# Side-chain changes in a minibinder against a putative HNH endonuclease

Target, a putative HNH endonuclease from Tempevirinae: MINWSDYFEYRNGILYWKVRRNGRNGGVKPGDFAGCKNEYGYVLIGFNGKLHYRHSIVWEMHNGKIPEGFVIDHKNPVCDGEEANDNIDNLRIIRHSDNLRKGCGRVRKSNTSGITGVMYNKRDDLWVASICVNSNRISKSFKSMDDAINQRMIWESEYIK

Starting design, an 89-residue minibinder: SPQPVEIAGRPFILELLRRVSPRAARGIEPIRVRLTPLPDGRSRLTSRRNPRALPRLARFLAARRPGASLRMLFREPDGTWARVRVTRP

Modelled complex:
């Protein structure tokens, strides 16, 4: 397995390159920020021809190999368009089975729909659509998952251009 | 009756379930849609008012198994609100 500490320095949820490497955009050098944020807020780091989530590297640097059947979850959920908080204090592992992720490329904490920004509240038997706008979360509850998905898609069109 | 549609370059099946009044759907915001006939007999489903909504729907359904569907609330250009089902073929 890759020893991430040979390549990265961790500081407050951010990784910095410790080494020089050649690459498509002139490569990287010591002190550079590692990775690029995607449209959902997750940071991806290219290493040896593969993309890695920054949160996975951070977890492994602190805890070792992620156990089979588990994935990384953010305690404070990632807001679409906002950079993920990959501080080790904000990361935990959850069973892949509790992560029913299909269709949207990733699953957030308690995201039973498989759609970013749509969650089921079991206590109230309601589906909750949410989106972050300028670091403020707005939300609305619905009796059906389909209605929450409908609302989330409207908000994405309105706020994420 | 179900009809073949194209959404963001992908094939789906659109079925009108029922027309609804805005009052009956209070609290639910419709996606404003337009159907444009295509030469091959399908229609293209688009939304100028909600430009990311339909591509997002297409990506969601395309990643699911054939037969997966979502019930949506659409608003047509004439102001009619309709509950519909969009199905991945």
């Amino acid at each position: 397995m890759i020893n991430w500490s040979d390549y990265f320095e961790y500081r407050n949820g951010i990784l910095y390159w410790k080494v020089r490497r050649n690459g498509r955009n002139g490569g990287v050098k010591p002190g550079d920020f590692a990775g690029c944020k995607n449209e959902y807020g997750y940071v991806l780091i290219g290493f040896n021809g593969k993309l890695h989530y920054r949160h996975s590297i951070v977890w492994e640097m602190h805890n070792g190999k992620i156990p089979e059947g588990f994935v990384i979850d953010h305690k404070n959920p990632v807001c679409d368009g906002e950079e993920a908080n990959d501080n080790i204090d904000n990361l935990r592992i959850i069973r892949h089975s509790d992560n029913l992720r299909k269709g949207c490329g990733r699953v957030r904490k308690s995201n039973t729909s498989g759609i970013t920004g749509v969650m089921y509240n079991k206590r109230d038997d309601l589906w909750v659509a949410s989106i972050c706008v300028n670091s403020n979360r707005i939300s609305k509850s619905f009796k059906s998952m389909d209605d929450a998905i409908n609302q989330r898609m409207i908000w994405e069109s309105e706020y994420i251009k | 009756s179900p009809q073949p549609v194209e959404i963001a370059g992908r094939p789906f099946i659109l079925e009108l379930l029922r027309r609804v009044s805005p009052r009956a759907a209070r609290g639910i915001e419709p996606i404003r849609v337009r159907l444009t006939p295509l030469p091959d007999g399908r229609s293209r489903l688009t939304s100028r008012r909600n430009p990311r909504a339909l591509p997002r729907l297409a990506r969601f359904l395309a990643a699911r198994r054939p037969g997966a569907s979502l019930r949506m609330l659409f608003r047509e250009p004439d102001g009619t609100w309709a509950r519909v089902r969009v199905t991945r073929p």

The site lay near the target's C-terminus, along a helical stretch from Asp146 to Glu158 that mixed polar residues with the nonpolar Ile149, Met153 and Ile154. Strand residues Lys140 and Phe142 and loop residues Gly114, Ile115, Ile160 and Lys161 completed it. Throughout, residues numbered above 100 belong to the target and the rest to the binder.

All structures and binding outcomes were predictions drawn from modelled interfaces, and none was measured. Each mutant was made from, and compared with, the best design up to that point, called the baseline.

## 1. I31L+A53L+R71K

The first mutant changed binder Ile31 in a loop, Ala53 in helix 1 and Arg71 in strand 5. Their contacts were unknown because the starting design could not be placed reliably on the target. As a result of these changes, predicted affinity rose greatly, and the mutant became the baseline.

Leu31 rested against target Asn150, and Leu53 against Met153 and Ile154. Lys71 lay against Asp146 and made backbone hydrogen bonds to Asp146 and Asn150. The larger side chain at position 53 may have covered nonpolar surface beyond alanine's reach, but no single change could be credited.

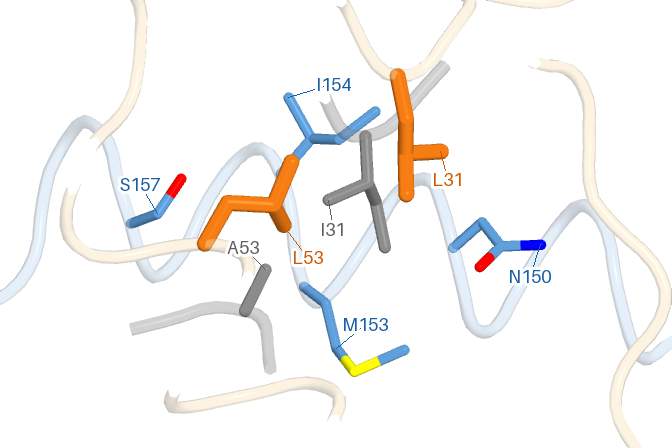
A53L and I31L are shown near target Asn150, Met153, Ile154 and Ser157, with old side chains gray, new ones orange and target residues blue. These views use one predicted model apiece and draw its polar contacts as dashes; some don't hold up in repeat predictions, and the text doesn't count them.

## 2. L57D+K71I+R83V

Binder Leu57, in helix 1, had touched target Met153. Lys71 had engaged Asp146 and Asn150, and Arg83, in strand 6, had formed a salt bridge with Asp147. In this mutant, predicted recognition of the target was far poorer than in the baseline, which was retained.

No reliable binding arrangement emerged. A carboxylate beside the nonpolar Met153 and the loss of a charge pair were both plausible causes, although their effects were not separated.

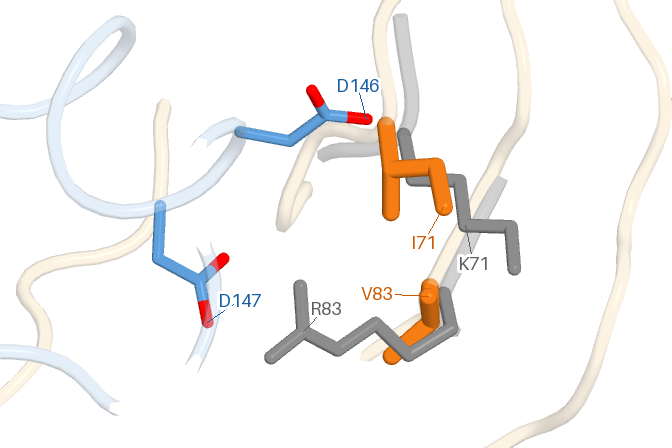
K71I and R83V are shown near target Asp146 and Asp147, with the mutant laid onto the earlier design's pose.

## 3. G27A

This change added a methyl group at Gly27, a binder loop residue with a backbone hydrogen bond to target Lys140. The mutant was predicted to bind far worse and was dropped.

Its position on the target became uncertain. Glycine permits backbone angles and close approaches that are unfavorable for alanine, and the loop may have depended on that freedom.

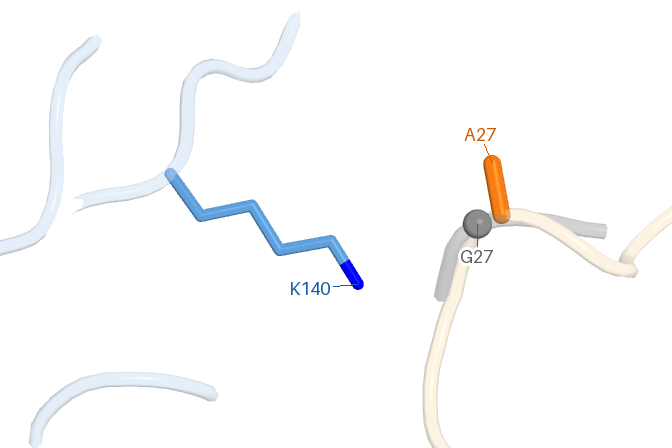
G27A is shown near target Lys140, with the mutant laid onto the earlier design's pose.

## 4. L70F

Binder Leu70, in strand 5, had rested against target Asp146 and Ile149. Applied to the baseline, L70F disfavored predicted binding and was not kept.

Phe70 reached the same target residues, but the binder shifted. Its Asn50 lost a hydrogen bond to target Ser157, and Lys71 no longer lay against Asp146. In these surroundings, the larger ring apparently fitted only at the expense of other contacts.

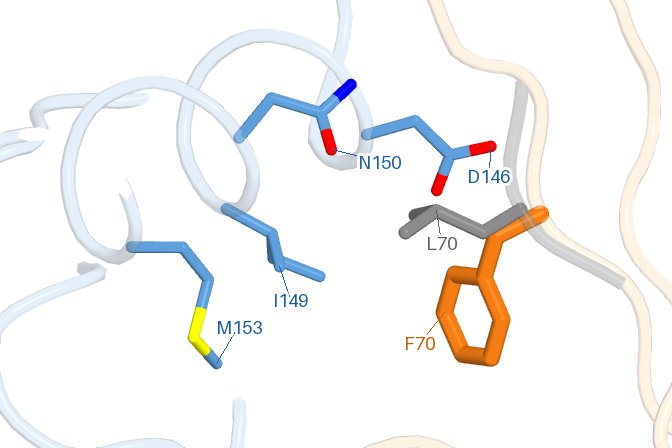
L70F is shown with target Asp146, Ile149, Asn150 and Met153.

## 5. R83L

Leucine replaced binder Arg83, the strand 6 partner of target Asp147. With R83L in place, the binder was expected to bind far worse, so the baseline stood.

The mutant had no dependable placement. Leucine is shorter than arginine and uncharged, so it could not preserve the salt bridge. Because this change was made alone, it suggested that the charge pair helped to anchor the binder, and that its loss could also have contributed in mutant 2.

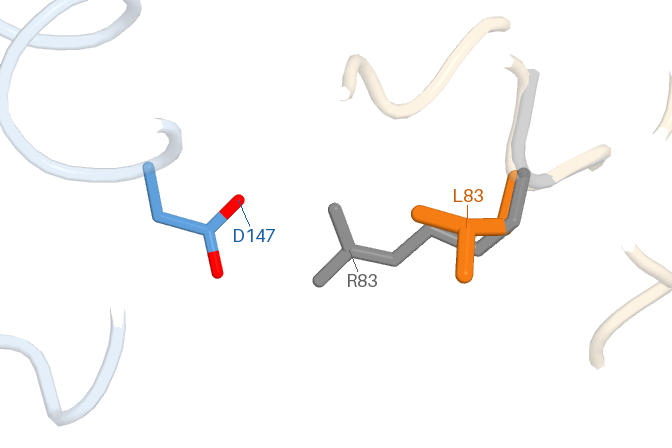
R83L is shown near target Asp147, with the mutant laid onto the earlier design's pose.

## 6. M72F

Binder Met72, in strand 5, had only grazed target Asn150. Owing to M72F, the modelled complex strengthened, and the change was carried forward.

Phe72 sat against Asn150. Elsewhere, binder Glu29 gained a backbone hydrogen bond to Asn150, Leu31 reached Ile154, and Arg56 reached Ile160. In exchange, Leu53 lost contact with Ile154, Leu70 with Ile149, and Lys71 gave up its backbone bond to Asn150. The rigid ring probably offered the target helix a broader surface than methionine and seated the binder a little differently.

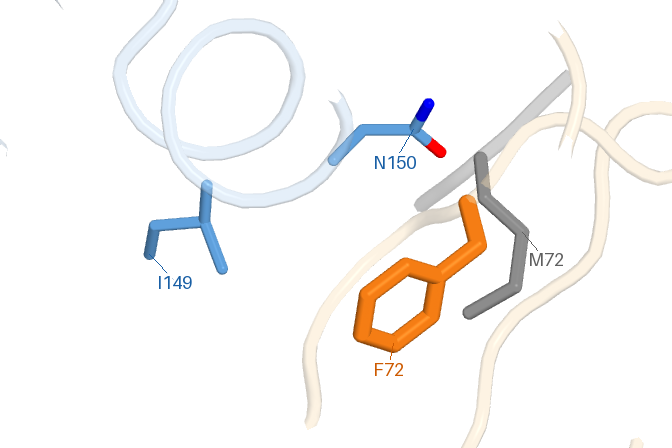
M72F is shown with target Ile149 and Asn150.

## 7. G27A

Alanine again replaced the binder's loop Gly27, which bonded through the backbone to target Lys140, this time with Phe72 present. As a result of G27A, predicted affinity fell sharply, and glycine was retained.

Ala27 kept the hydrogen bond, so the contacts did not explain the loss. Strain in the loop would be consistent with the results on both baselines.

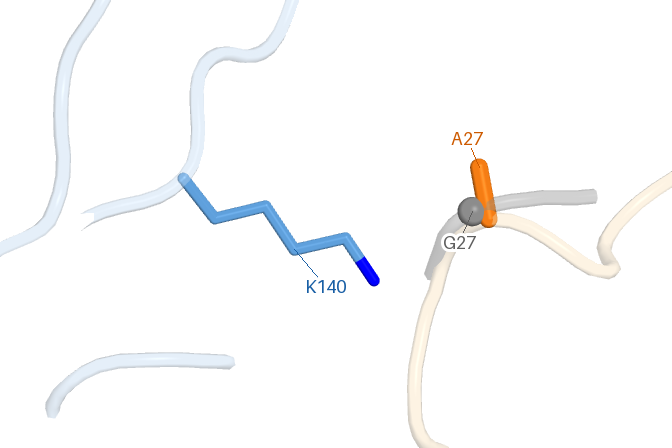
G27A is shown near target Lys140, with the old binder laid onto the new pose.

## 8. N50K+R52D+K71M

The binder's loop residue Asn50 had hydrogen-bonded to target Ser157, which Arg52 in helix 1 also touched. Lys71 had contacted Asp146 through packing and a backbone hydrogen bond. Computed recognition of the target was far poorer in this mutant, and the baseline was unchanged.

The complex could not be modelled with confidence. The changes at positions 50 and 52 may have disrupted the Ser157 contacts while bringing negative charge near target Glu156 and Glu158. The share due to K71M was unknown.

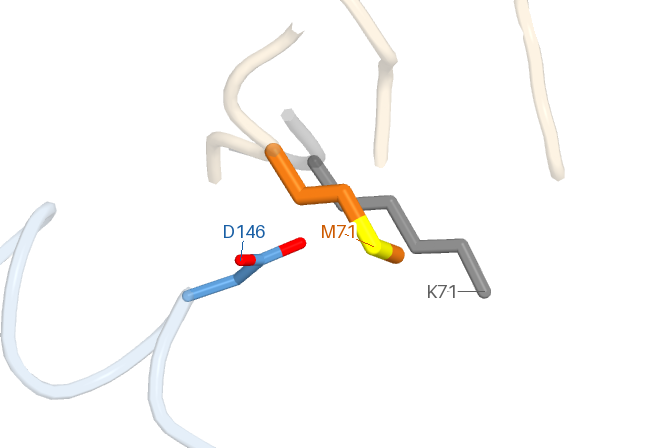
K71M is shown near target Asp146, with the mutant laid onto the earlier design's pose.

## 9. L70F

L70F was repeated on the baseline carrying Phe72, in which binder Leu70 touched only target Asp146. The mutant was predicted to bind better and was kept as the new baseline.

Phe70 contacted both Asp146 and Ile149, and its strand 5 neighbor Phe72 now reached Ile149 too. This design differed from mutant 4 only at position 72, so the effect of L70F depended on that neighbor. The two rings, on the same face of the strand, probably fitted together around the target isoleucine.

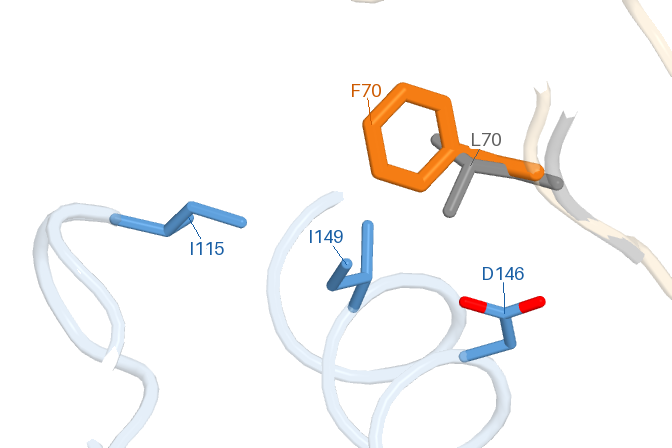
L70F is shown with target Ile115, Asp146 and Ile149.

## 10. E29Y

The binder's loop residue Glu29 had made a backbone hydrogen bond to target Asn150, hydrogen-bonded to Gln151 and touched Ile154, while lying near the like-charged Glu158. Applied to the baseline, E29Y strongly disfavored predicted binding and was discarded.

No trustworthy placement was found. Any relief of charge repulsion was apparently outweighed, perhaps because a bulky ring could not reproduce glutamate's fit against Gln151 and Ile154.

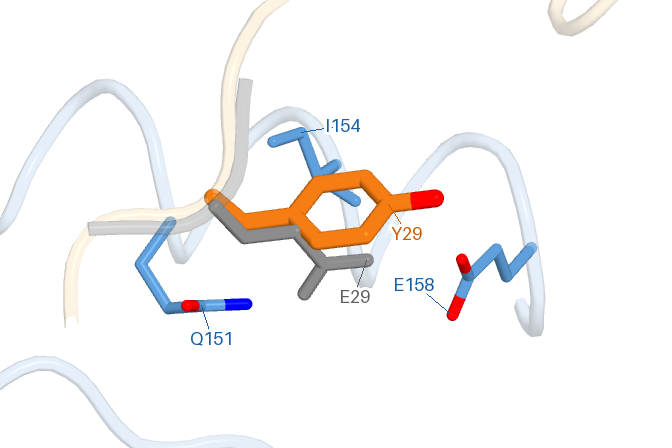
E29Y is shown with target Gln151, Ile154 and Glu158.

## 11. R56F

Binder Arg56, in helix 1, had lain against target Glu156 and Ile160 and hydrogen-bonded to the backbone of Ile160 and Lys161. With R56F in place, the binder was expected to bind far worse, and arginine stayed.

Phe56 touched only Glu156, and binder Glu29 lost its hydrogen bond to Gln151. A phenyl ring cannot donate arginine's hydrogen bonds, so the change probably loosened the hold on the target's terminal loop.

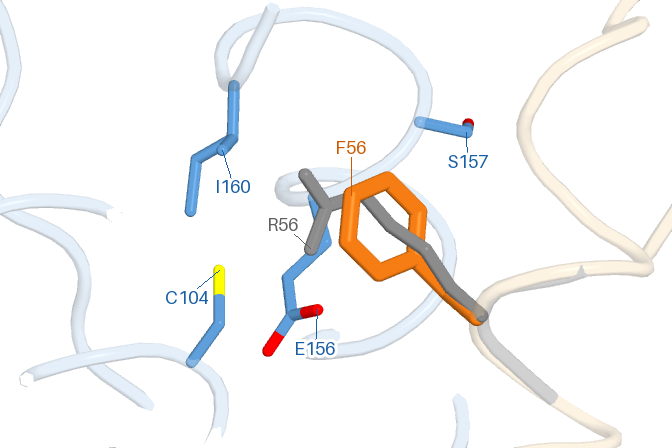
R56F is shown near target Cys104, Glu156, Ser157 and Ile160, with the old binder laid onto the new pose.

## 12. L57I+K71M+F72Y

Binder Leu57 had touched target Met153, Lys71 had engaged Asp146, and Phe72 had covered Ile149 and Asn150. Owing to these changes, the modelled complex weakened greatly, and none was kept.

Ile57 and Met71 preserved the earlier contacts, while Tyr72 kept Asn150 but lost Ile149. The added hydroxyl may have suited that nonpolar neighbor poorly. However, so modest a difference in contacts did not fully explain the decline, and altered branching at position 57 or lost charge at 71 could also have mattered.

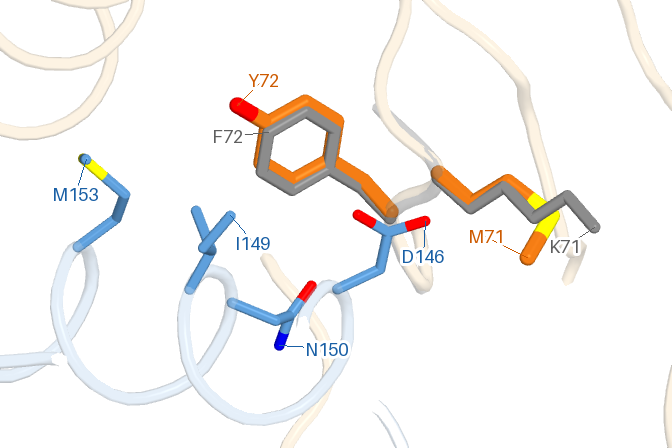
F72Y and K71M are shown with target Asp146, Ile149, Asn150 and Met153.

## 13. E29F

Phenylalanine replaced binder Glu29, the loop residue contacting target Asn150, Gln151 and Ile154. As a result of E29F, predicted affinity fell, and the baseline stood.

Phe29 retained the backbone bond to Asn150 but lost the Gln151 hydrogen bond and the Ile154 contact. As with tyrosine, glutamate's interactions seemed to be worth more than the removal of repulsion from Glu158. The contacts did not show why tyrosine had cost more.

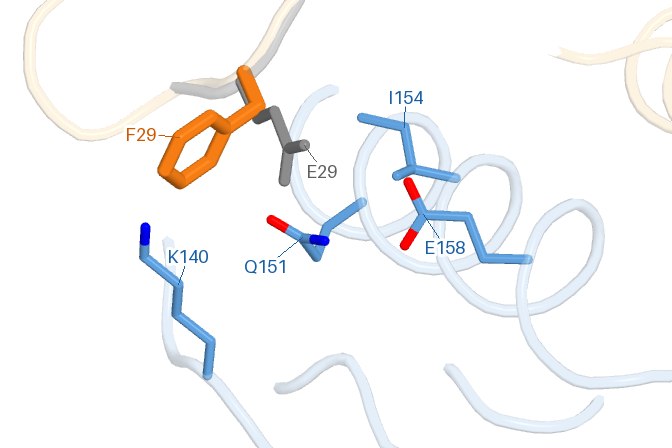
E29F is shown with target Lys140, Gln151, Ile154 and Glu158.

## 14. L57A

This change shortened binder Leu57, which had rested on target Met153 from helix 1. Predicted recognition of the target was far poorer than in the baseline, so leucine remained.

Ala57 still touched Met153. Binder Phe72 traded Ile149 for Met153, Ile28 gained contact with Phe142, and Leu53 regained Ile154. The interface probably rearranged around the space left by leucine, and the added contacts did not make up for the missing bulk.

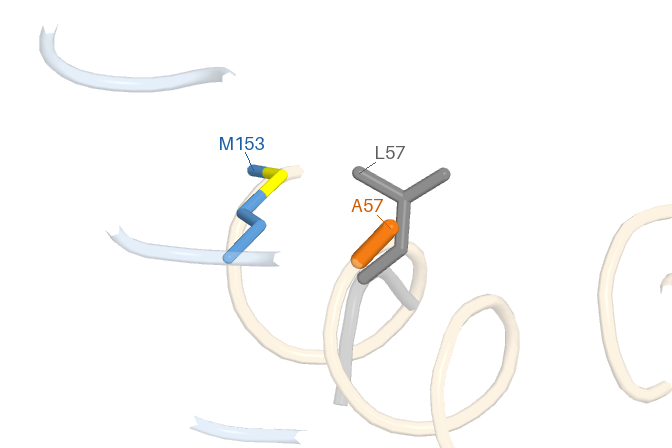
L57A is shown with target Met153.

## 15. R56E

This change reversed the charge of binder Arg56, the helix 1 residue contacting target Glu156, Ile160 and Lys161. The mutant was predicted to bind worse and was dropped.

Glu56 lost arginine's contacts and sat near the like-charged Glu156, where repulsion was likely. Binder Arg52 gained a hydrogen bond to the backbone of Ile160, which may have offset part of the loss.

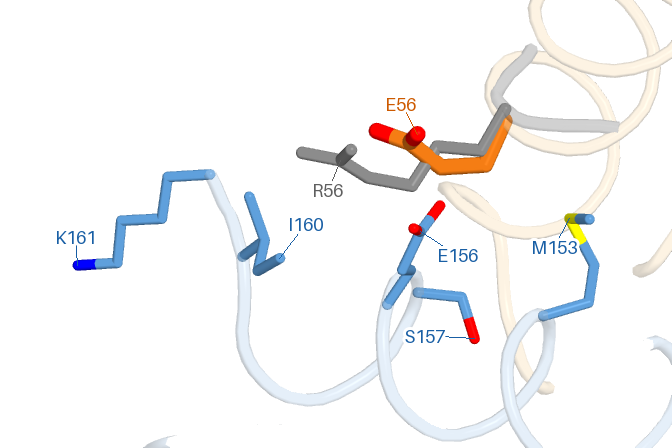
R56E is shown with target Met153, Glu156, Ser157, Ile160 and Lys161.

## 16. L53I+L57N+L73N

In binder helix 1, Leu53 had touched target Met153 and Ser157, and Leu57 had touched Met153. Leu73, in strand 5, had made a backbone hydrogen bond to Asn150. Applied to the baseline, these changes strongly disfavored predicted binding and were rejected.

The binder no longer had a well-defined position. Polar asparagine and β-branched isoleucine both suit helices less well than leucine and may have spoiled the fit around Met153, but the changes were not tested separately.

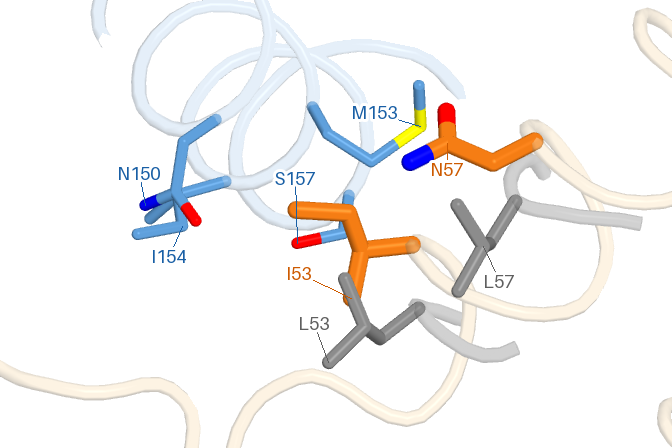
L53I and L57N are shown near target Asn150, Met153, Ile154 and Ser157, with the mutant laid onto the earlier design's pose.

## 17. F70Y+F72D+L73Y

All three changes fell in binder strand 5. Phe70 had contacted target Asp146 and Ile149, Phe72 had contacted Ile149 and Asn150, and Leu73 had a backbone bond to Asn150. With these changes in place, the binder was expected to bind far worse, and the baseline was retained.

No credible complex was obtained. Adding a hydroxyl and a carboxylate probably degraded the nonpolar surface facing Ile149, although L73Y may also have contributed.

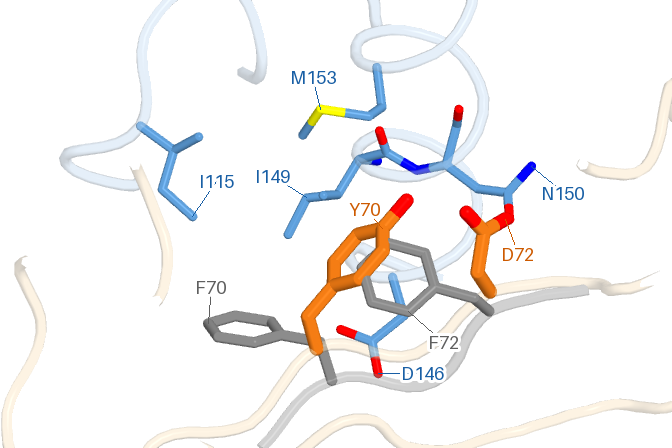
F70Y and F72D are shown near target Ile115, Asp146, Ile149, Asn150 and Met153, with the mutant laid onto the earlier design's pose.

## 18. R56M

Methionine, long and flexible but uncharged, replaced binder Arg56 opposite target Glu156, Ile160 and Lys161. Owing to R56M, the modelled complex weakened, and the change was not kept.

Met56 lay against Glu156 and Ser157, and binder Arg52 again bonded to the Ile160 backbone. Every replacement at position 56 had lost that residue's contacts with the terminal loop, the likely common cause. Compensation by Arg52 may explain why methionine and glutamate cost less than phenylalanine.

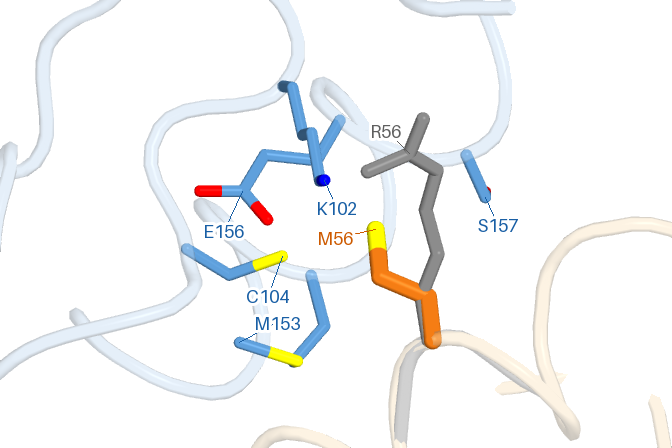
R56M is shown near target Lys102, Cys104, Met153, Glu156 and Ser157, with the old binder laid onto the new pose.

## Final design and interface preferences

Mutant 9, carrying I31L+A53L+L70F+R71K+M72F, was the best overall. Its interface was modelled with confidence, and it was predicted to bind far better than the starting design.

Final sequence: SPQPVEIAGRPFILELLRRVSPRAARGIEPLRVRLTPLPDGRSRLTSRRNPRLLPRLARFLAARRPGASFKFLFREPDGTWARVRVTRP

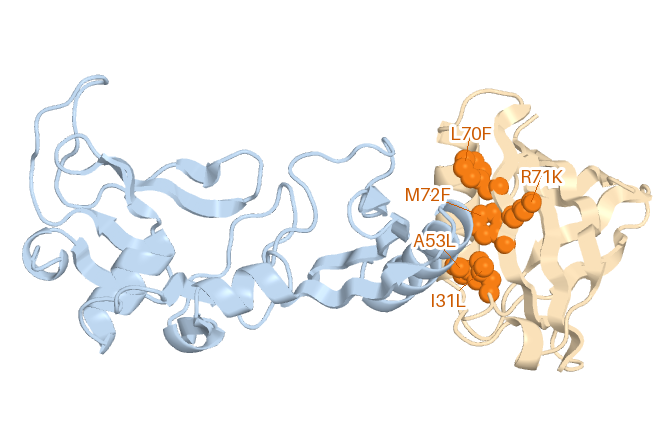
The final complex is shown with the target pale blue, the binder pale orange and the side chains that differ from the start as orange spheres.

The predictions favored nonpolar cover for the target helix. Binder Leu53 and Leu57 met Met153, Leu31 met Asn150 and Ile154, and Phe70 and Phe72 shared Ile149, with Phe70 helping only once Phe72 was present. Binder Phe60, never varied, touched Ile115, Ile149 and Met153. Backbone hydrogen bonds tied binder positions 29 and 73 to Asn150, and 71 to Asp146.

Around this core, the predictions favored arginine at binder position 83 for target Asp147, arginine at 56 for the backbone of Ile160 and Lys161, glutamate at 29 for Gln151, and glycine at 27 beside Lys140. They argued against replacing those arginines, enlarging Gly27, putting a ring at position 29 or shortening Leu57. Polar side chains at binder positions 57, 70 and 72 were also disfavored, although that evidence came only from combined changes.